Q: What chemical problem does this site pose?

A: The target, an alpha/beta hydrolase from Pseudomonadota, mixes exposed hydrophobic side chains with charged and polar ones across helices and loops. A binder has to cover the greasy parts while finding partners for the polar groups it takes out of water. The structures and outcomes here are all computed, so every verdict on binding is a prediction from a modelled interface, not a measurement.

Q: The target sequence is: MQQLLVVGDIHGFPETFVELLDVGSFEQRVLQLADLSGRPGLRGDNLHDHLVKKDGLQHAVRALRETNGPPCFGIGFSSGGTALWSAVKEGLEIQALICVSSTRLRFETSPLNIPTIVFWGDLDPHRPTEIWNDAVPECCKTYAGKHHDFYRVDALAPNSPLRTDIGAFIESVSGLHSGGPAPAR

The starting 70-residue minibinder is: MSEKEIKKAIAKELFKINNKLVALLLALKKEHKANPGDEEVKKKVEIVEELLKIVRELYDDQISSKDEPQ

Predicted structure:
């Protein structure tokens, strides 16, 4: 019924359909960041340079805005979250956005107009400041002892704190749970 | 220092500058929201927004993906 748009990192995570949620019934659409950027198959340093130093991110944002389908949630890992955030700023209509380790969001200075949660590891040296976390995302959560790439394990682990907190956020936005929104920033 | 070490040092300083400018911009946006008719505050917001664009461009010129995973 509901769709989950999944946009991954520059290394192809997740490469294929994987179960990312413990709640609700979702049809997952994994959109490879390289494909969205107009350079299919590009990964790593070459994809990063295309996204950051050329027009690759703008291309990916345009492709996301042109995505057809029913109203959905978005989840983005690292650069995938950056792309989704920018697409929402430019008119992509989704019900809520989840960004994991999307460190380039530190350049954003305005909240989105949809429910949004961001996740960090506290050992990620490129995560935004506390001032940013308090002012820009609607909700945020930072995990002790986690590095930038922690999501490659924890997003696939059904009982991880990350999976639990993503589920709680989706339930809060969907009205499935009366416990209120994700923790305040 | 090698050229690589100099680039990393410059990127590190630009990262710190970016964080300070974001904090400043957020404070100015709060002031502007509280005083929407104050054209001097509006000008300051616009100036700091332009500075952030410049700092981001300089930072991106200094780094590689190995120095900042995305």
């Amino acid at each position: 019924m509901q769709q989950l748009l999944v946009v991954g990192d520059i290394h192809g995570f997740p490469e294929t359909f994987v179960e990312l949620l413990d709640v609700g019934s979702f049809e997952q659409r994994v959109l490879q960041l390289a494909d969205l950027s107009g350079r299919p198959g590009l990964r790593g340093d070459n994809l990063h340079d295309h996204l950051v130093k050329k027009d690759g991110l703008q291309h990916a944002v345009r492709a996301l805005r042109e995505t057809n389908g029913p109203p959905c949630f978005g989840i983005g890992f690292s650069s995938g979250g950056t792309a989704l955030w920018s697409a929402v700023k430019e008119g992509l209509e989704i019900q809520a956005l989840i960004c994991v380790s999307s460190t380039r969001l530190r350049f954003e200075t305005s909240p989105l107009n949809i429910p949004t949660i961001v996740f960090w590891g506290d050992l990620d040296p490129h995560r935004p400041t506390e001032i940013w976390n308090d002012a820009v995302p609607e909700c945020c959560k930072t995990y002790a002892g986690k590095h930038h790439d922690f999501y490659r394990v924890d997003a696939l682990a059904p009982n991880s704190p990350l999976r639990t907190d993503i589920g709680a956020f989706i339930e809060s936005v969907s009205g499935l749970h009366s416990g209120g929104p994700a923790p305040a920033r | 220092m090698s050229e690589k070490e100099i680039k990393k040092a410059i990127a590190k300083e630009l990262f710190k500058i970016n964080n300070k400018l974001v904090a400043l911009l957020l404070a100015l946006k709060k002031e502007h929201k509280a005083n929407p008719g104050d054209e001097e505050v509006k000008k300051k917001v616009e100036i700091v927004e332009e500075l952030l664009k410049i700092v981001r461009e300089l930072y991106d010129d200094q780094i590689s993906s190995k120095d900042e995973p995305q």

How do they meet?

A: Binder helix 1 lies along target Arg106, Phe107 and Thr109, helix 2 passes target Arg104, and the tail loop runs by target His48 and His126. Each candidate carries mutations of the template, the best binder so far.

Q: In what direction, if any, do V22A and L25M move binding?

A: Downward, in the prediction. Both helix 1 residues originally rest on target Thr109. Met25 still does, but Ala22 only grazes target Arg106, so the smaller side chain may leave a gap.

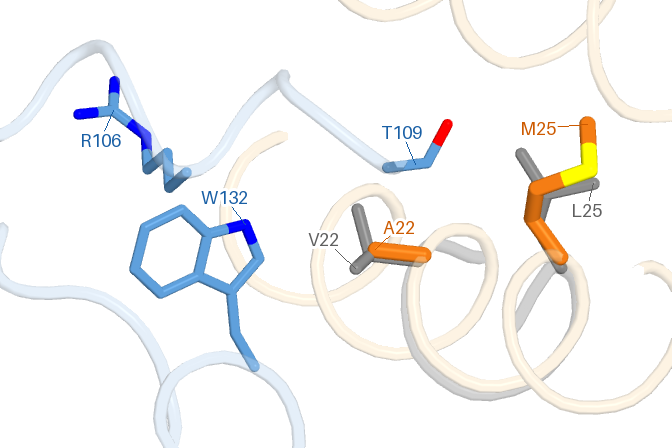
V22A and L25M with target Arg106, Thr109 and Trp132; old side chains are gray, new ones orange and target residues blue. In every panel, a dashed line is a polar contact in that particular model; only those that persist from model to model count as bonds in the text.

Q: I need a binder at least as good as the template. Does S64L with D67N clear that bar?

A: No, it is predicted to fall short. In the tail, Ser64 brushes target His48, whereas Leu64 finds no steady partner. Asn67 loses the backbone hydrogen bond Asp67 makes to target His126, and binder Ser65 loses its bond to target Asp45. The tail seems to loosen.

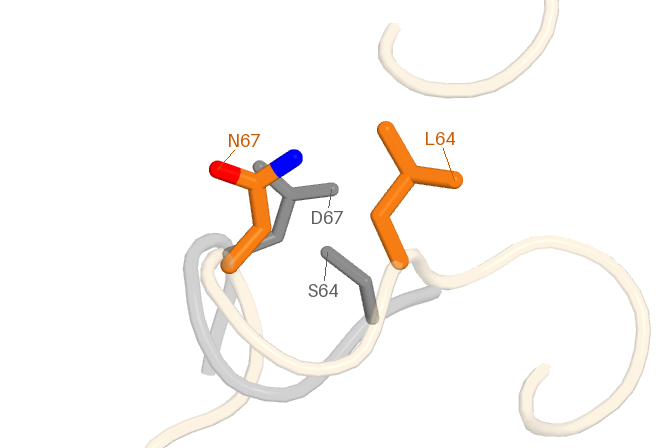
D67N and S64L, with no target residue near enough to draw.

Q: Are K29Y, Y59H and Q70Y bad news for binding?

A: Yes, the model ranks this candidate lower. In helix 1, Tyr29 keeps a hydrogen bond to target Thr109 but lacks those Lys29 makes to that residue's backbone and to Ser110. In helix 2, His59 gains a bond to target Arg106, while terminal Tyr70 trades target His48 for Ile10, His11 and His148. The losses at 29 may outweigh these additions.

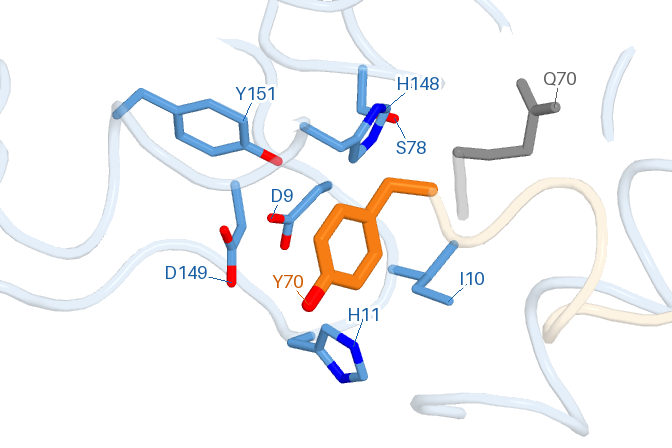
Q70Y with target Ile10, His11, Ser78 and His148.

Q: Is the K29R and E68D candidate a stronger binder than the template?

A: Yes, it is predicted to be stronger and becomes the template. Arg29 preserves the hydrogen bonds to target Thr109 and Ser110. The shorter Asp68 in the tail keeps the salt bridge to target Arg106, though it leaves His126. Binder Tyr59 now bonds to target Arg106 and leans on Phe107, which may explain the gain.

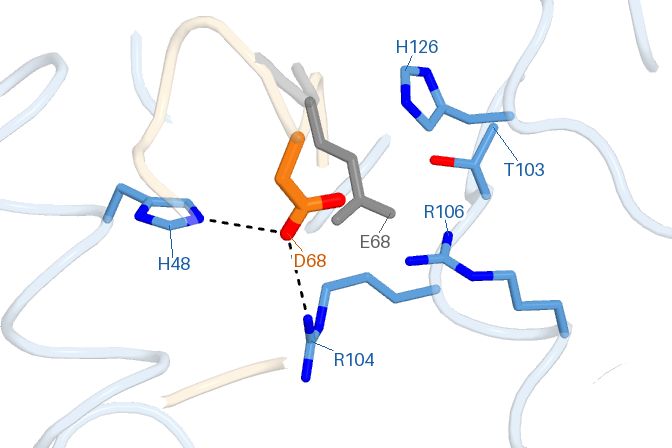
E68D with target His48, Arg104, Arg106 and His126.

Q: How do L26I, D68R and P69D alter the interaction?

A: The predicted interaction is greatly diminished. Ile26 in helix 1 keeps target Ala135 and adds Ile131. However, Arg68 forfeits the salt bridge to target Arg106, and Asp69 loses proline's contacts with target Ser78 and His148. Reversing a charge beside an arginine and removing a rigid proline plausibly unseat the tail.

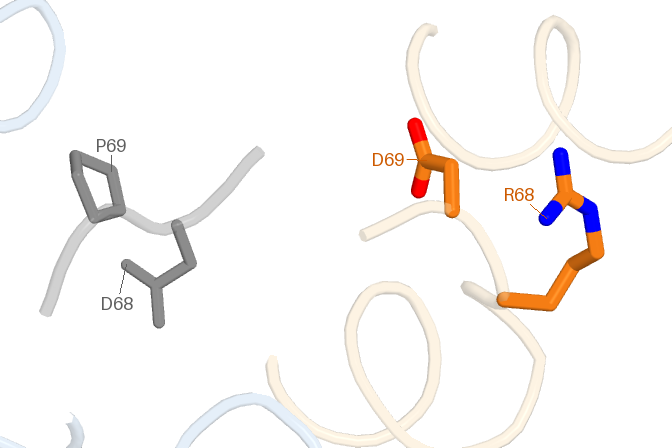
P69D and D68R, the old binder overlaid on the new pose, with no target residue near enough to draw.

Q: Which way do R56W, D67S and P69D move binding?

A: Sharply downward in the prediction, which cannot place the binder with confidence. In the template, Arg56 of helix 2 rests on target Phe107, Asp67 bonds to target His126, and Pro69 meets target Ser78 and His148. Without a reliable pose the cause stays open, though P69D recurs.

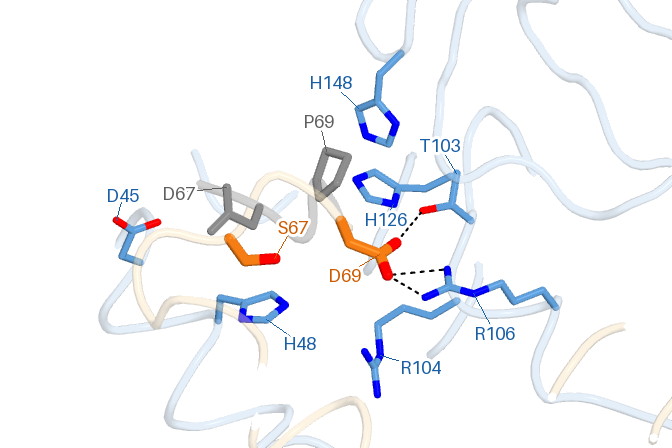
P69D and D67S with target His48, Arg106, His126 and His148.

Q: Does F15L with N19D at least match the template?

A: Yes, it surpasses it in the prediction and is carried forward. In helix 1, Leu15 covers target Arg106 and Phe107, where Phe15 covers Arg106 and His126. Asp19 stays against target Thr129 and adds a salt bridge to Arg106, which parts from binder Tyr59 and Asp68. A helix may present that carboxylate more steadily than a loop.

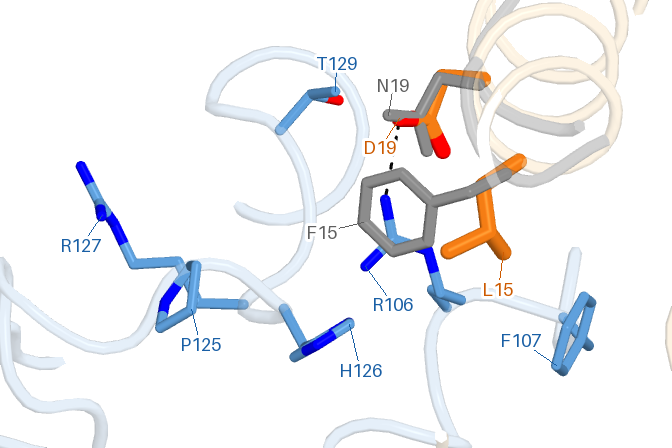
F15L and N19D with target Arg106, Phe107, His126 and Thr129.

Q: Are L26K and D60E bad news?

A: Yes, predicted binding drops steeply. Lys26 still touches target Ala135, but brings a charge to a nonpolar contact. In helix 2, Glu60 keeps the salt bridge to target Arg104, leaves Val52 and gains a backbone bond to Lys53. The cost of stripping water from lysine is a plausible cause, though neither mutation is isolated.

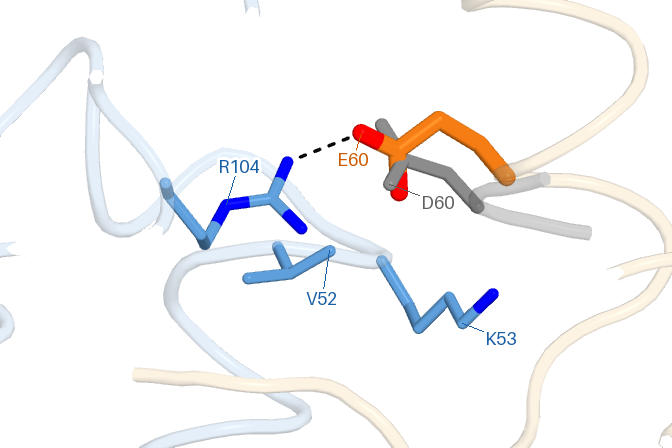
D60E with target Val52, Lys53 and Arg104.

Q: Is the R29A and Y59K candidate stronger?

A: No, it is predicted to be much weaker, with no trustworthy pose. Alanine cannot replace Arg29's hydrogen bond to the backbone of target Thr109. Lysine removes the ring that Tyr59 sets against target Phe107 and would add positive charge near the target's arginines. Either could matter.

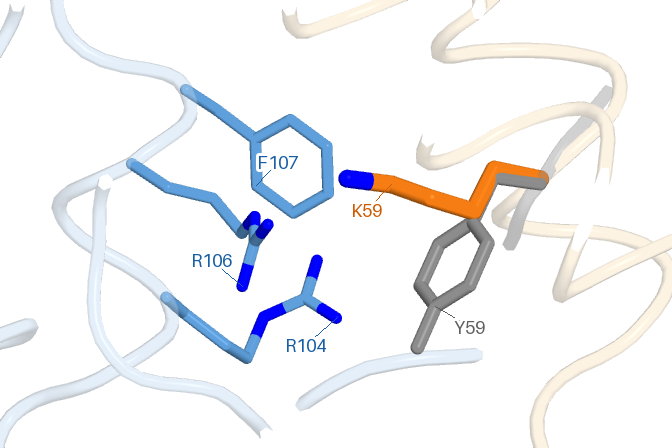
Y59K with target Arg104, Arg106 and Phe107, the variant overlaid on the earlier design's pose.

Q: What do R29L and Y59M do to the interaction?

A: They greatly diminish it in the model. Met59 still packs against target Phe107, but Leu29 has no side-chain hydrogen-bond donor and merely skims target Thr109. That suggests nonpolar bulk is a poor substitute for Arg29.

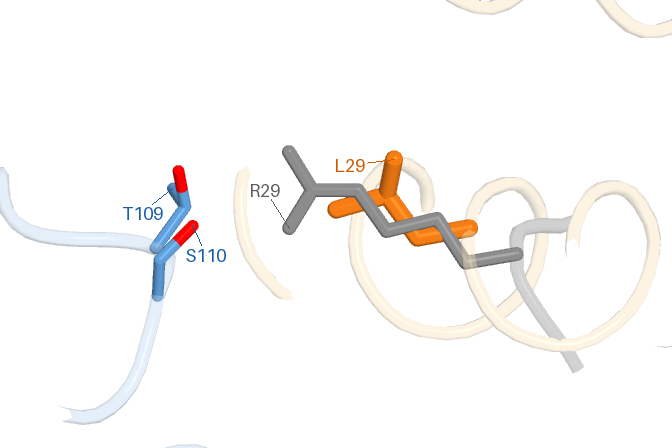
R29L with target Thr109 and Ser110.

Q: In what direction do L15V and I63V move binding?

A: Neither way; predicted binding stays about level and the template stands. Val15 keeps target Arg106 but no longer reaches Phe107, apparently an affordable loss. At the start of the tail, Val63 retains the bond to target Lys53, which uses the binder's backbone and so need not depend on the side chain.

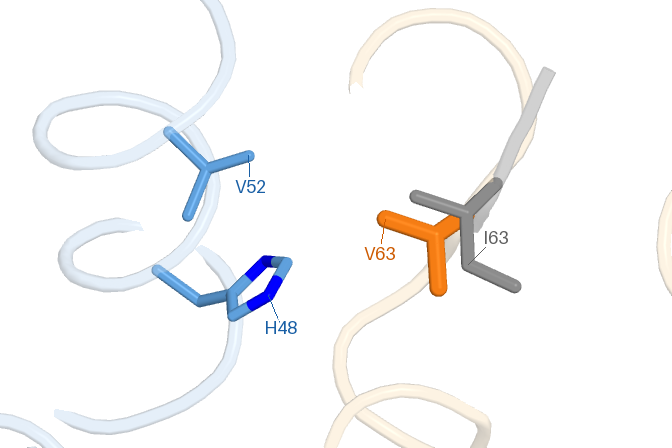
I63V with target His48 and Val52.

Q: Does L26V with D60Q clear the template's bar?

A: Yes, it roughly matches it in the prediction, without replacing it. Val26 only grazes target Ala135, and neutral Gln60 gives up the Arg104 salt bridge. New hydrogen bonds from binder Asp19 to target Thr129 may compensate, so that bridge looks dispensable here.

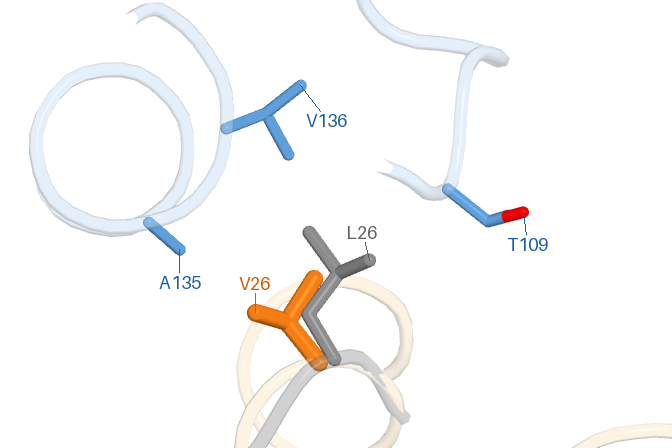
L26V with target Thr109, Ala135 and Val136, the old binder overlaid on the new pose.

Q: Are I63T, S65A and K66E bad news?

A: Neither good nor bad, by prediction, so the template stays. Thr63 keeps the backbone bond to target Lys53. Ala65 loses serine's hydrogen bond to target Asp49 but still nestles against Asp45 and His48. Glu66 drops lysine's faint contact with target Asp45. This stretch of tail seems tolerant.

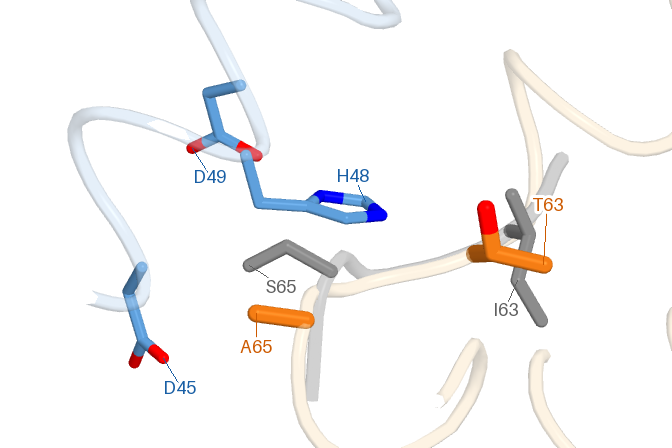
S65A and I63T with target Asp45, His48 and Asp49.

Q: Is the R56P and S65A candidate stronger?

A: No, it is predicted to be about equivalent and is not kept. Pro56 still touches target Phe107 and removes a positive charge near target Arg104, but proline tends to strain a helix, so the effects may cancel. Ala65 again packs without the bond to target Asp49.

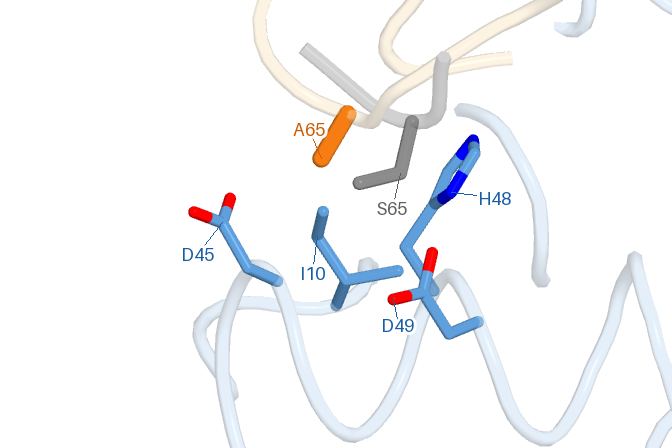
S65A with target Ile10, Asp45, His48 and Asp49.

Q: How do R29Y and Y59F alter the interaction?

A: It is predicted to weaken greatly. Phe59 keeps a ring against target Phe107, losing only a hydroxyl. Tyr29 lies on target Thr109 without arginine's bond to its backbone. That loss is the likelier cause, although position 59 changes too.

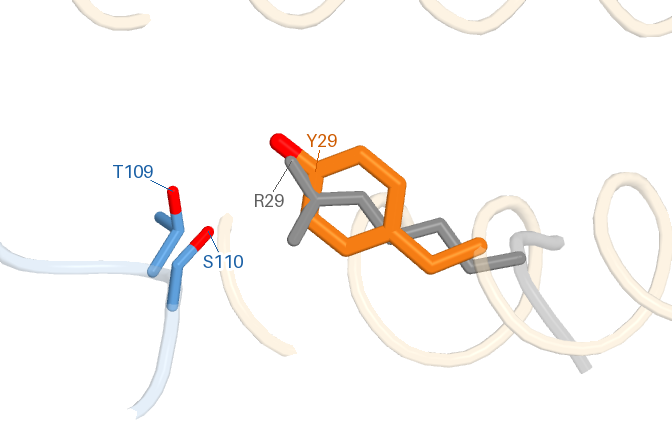
R29Y with target Thr109 and Ser110.

Q: Which way do R56Y and D60P move binding?

A: Far downward, in the prediction. Tyr56 maintains contact with target Phe107, but Pro60 loses target Val52 and Arg104, and binder Ile63 releases target Lys53. Since glutamine at 60 is tolerated without the salt bridge, distortion of helix 2 by proline is a better guess than lost charge.

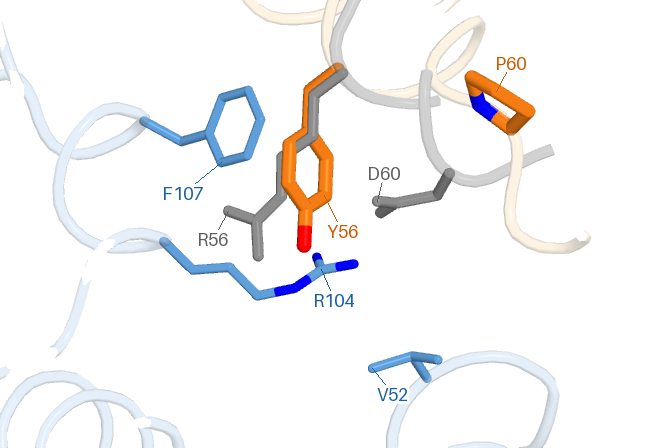
R56Y and D60P with target Val52, Arg104 and Phe107.

Q: Does the candidate with R56K, Q62N and S65A reach the template's level?

A: Yes, it is predicted to surpass it and becomes the template. Lys56, like arginine, rests on target Phe107 close to the like-charged Arg104. Late in helix 2, Asn62 brushes target Lys53 where glutamine has no steady contact, and binder Asp60 gains a backbone bond to that lysine. Ala65 packs as before, minus serine's hydrogen bond. These small shifts do not clearly explain the gain.

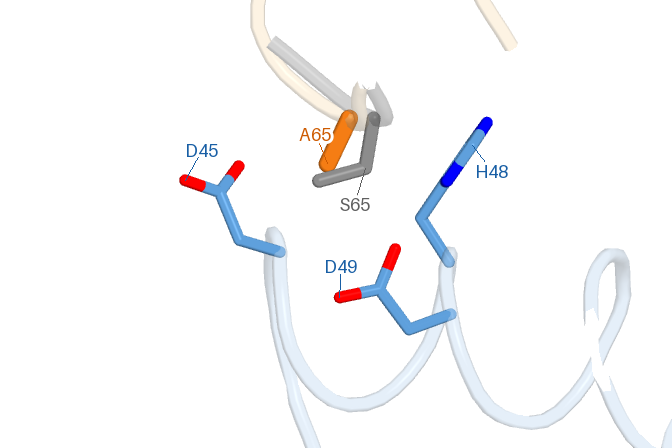
S65A with target Asp45, His48 and Asp49.

Q: Which design is best overall?

A: That last candidate, carrying F15L, N19D, K29R, R56K, Q62N, S65A and E68D. It is predicted to bind far better than the start, with a confidently modelled interface.

Its sequence is: MSEKEIKKAIAKELLKINDKLVALLLALRKEHKANPGDEEVKKKVEIVEELLKIVKELYDDNISAKDDPQ

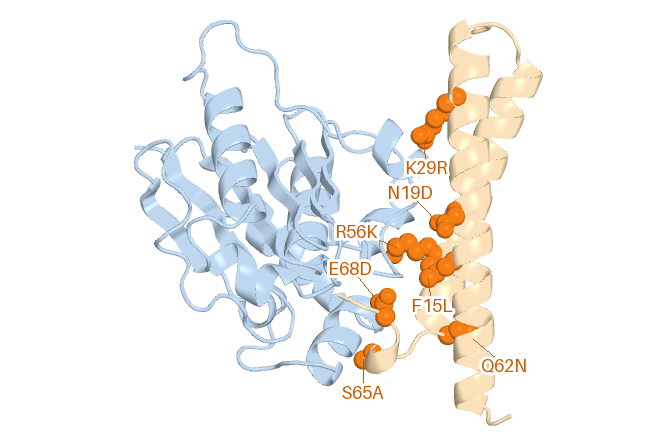
The final complex, target pale blue and binder pale orange, with side chains that differ from the start as orange spheres.

Q: What does this target want from a binder?

A: With the caution that mutations always come in groups, the predictions favor a long, positive hydrogen-bond donor at binder position 29, reaching the backbone of target Thr109. They favor Asp19 against target Arg106, nonpolar residues at 15 and 26, and Tyr59 with the chain of Lys56 against target Phe107. In the tail, they favor an acid at 68 near the target's arginines and Pro69 by target His148, while 63 and 65 accept smaller side chains.

They disfavor nonpolar or aromatic replacements at 29, aromatic rings at 56, lysine at 26, proline at 60, arginine at 68 and aspartate at 69, each of which appears only in candidates predicted to bind worse.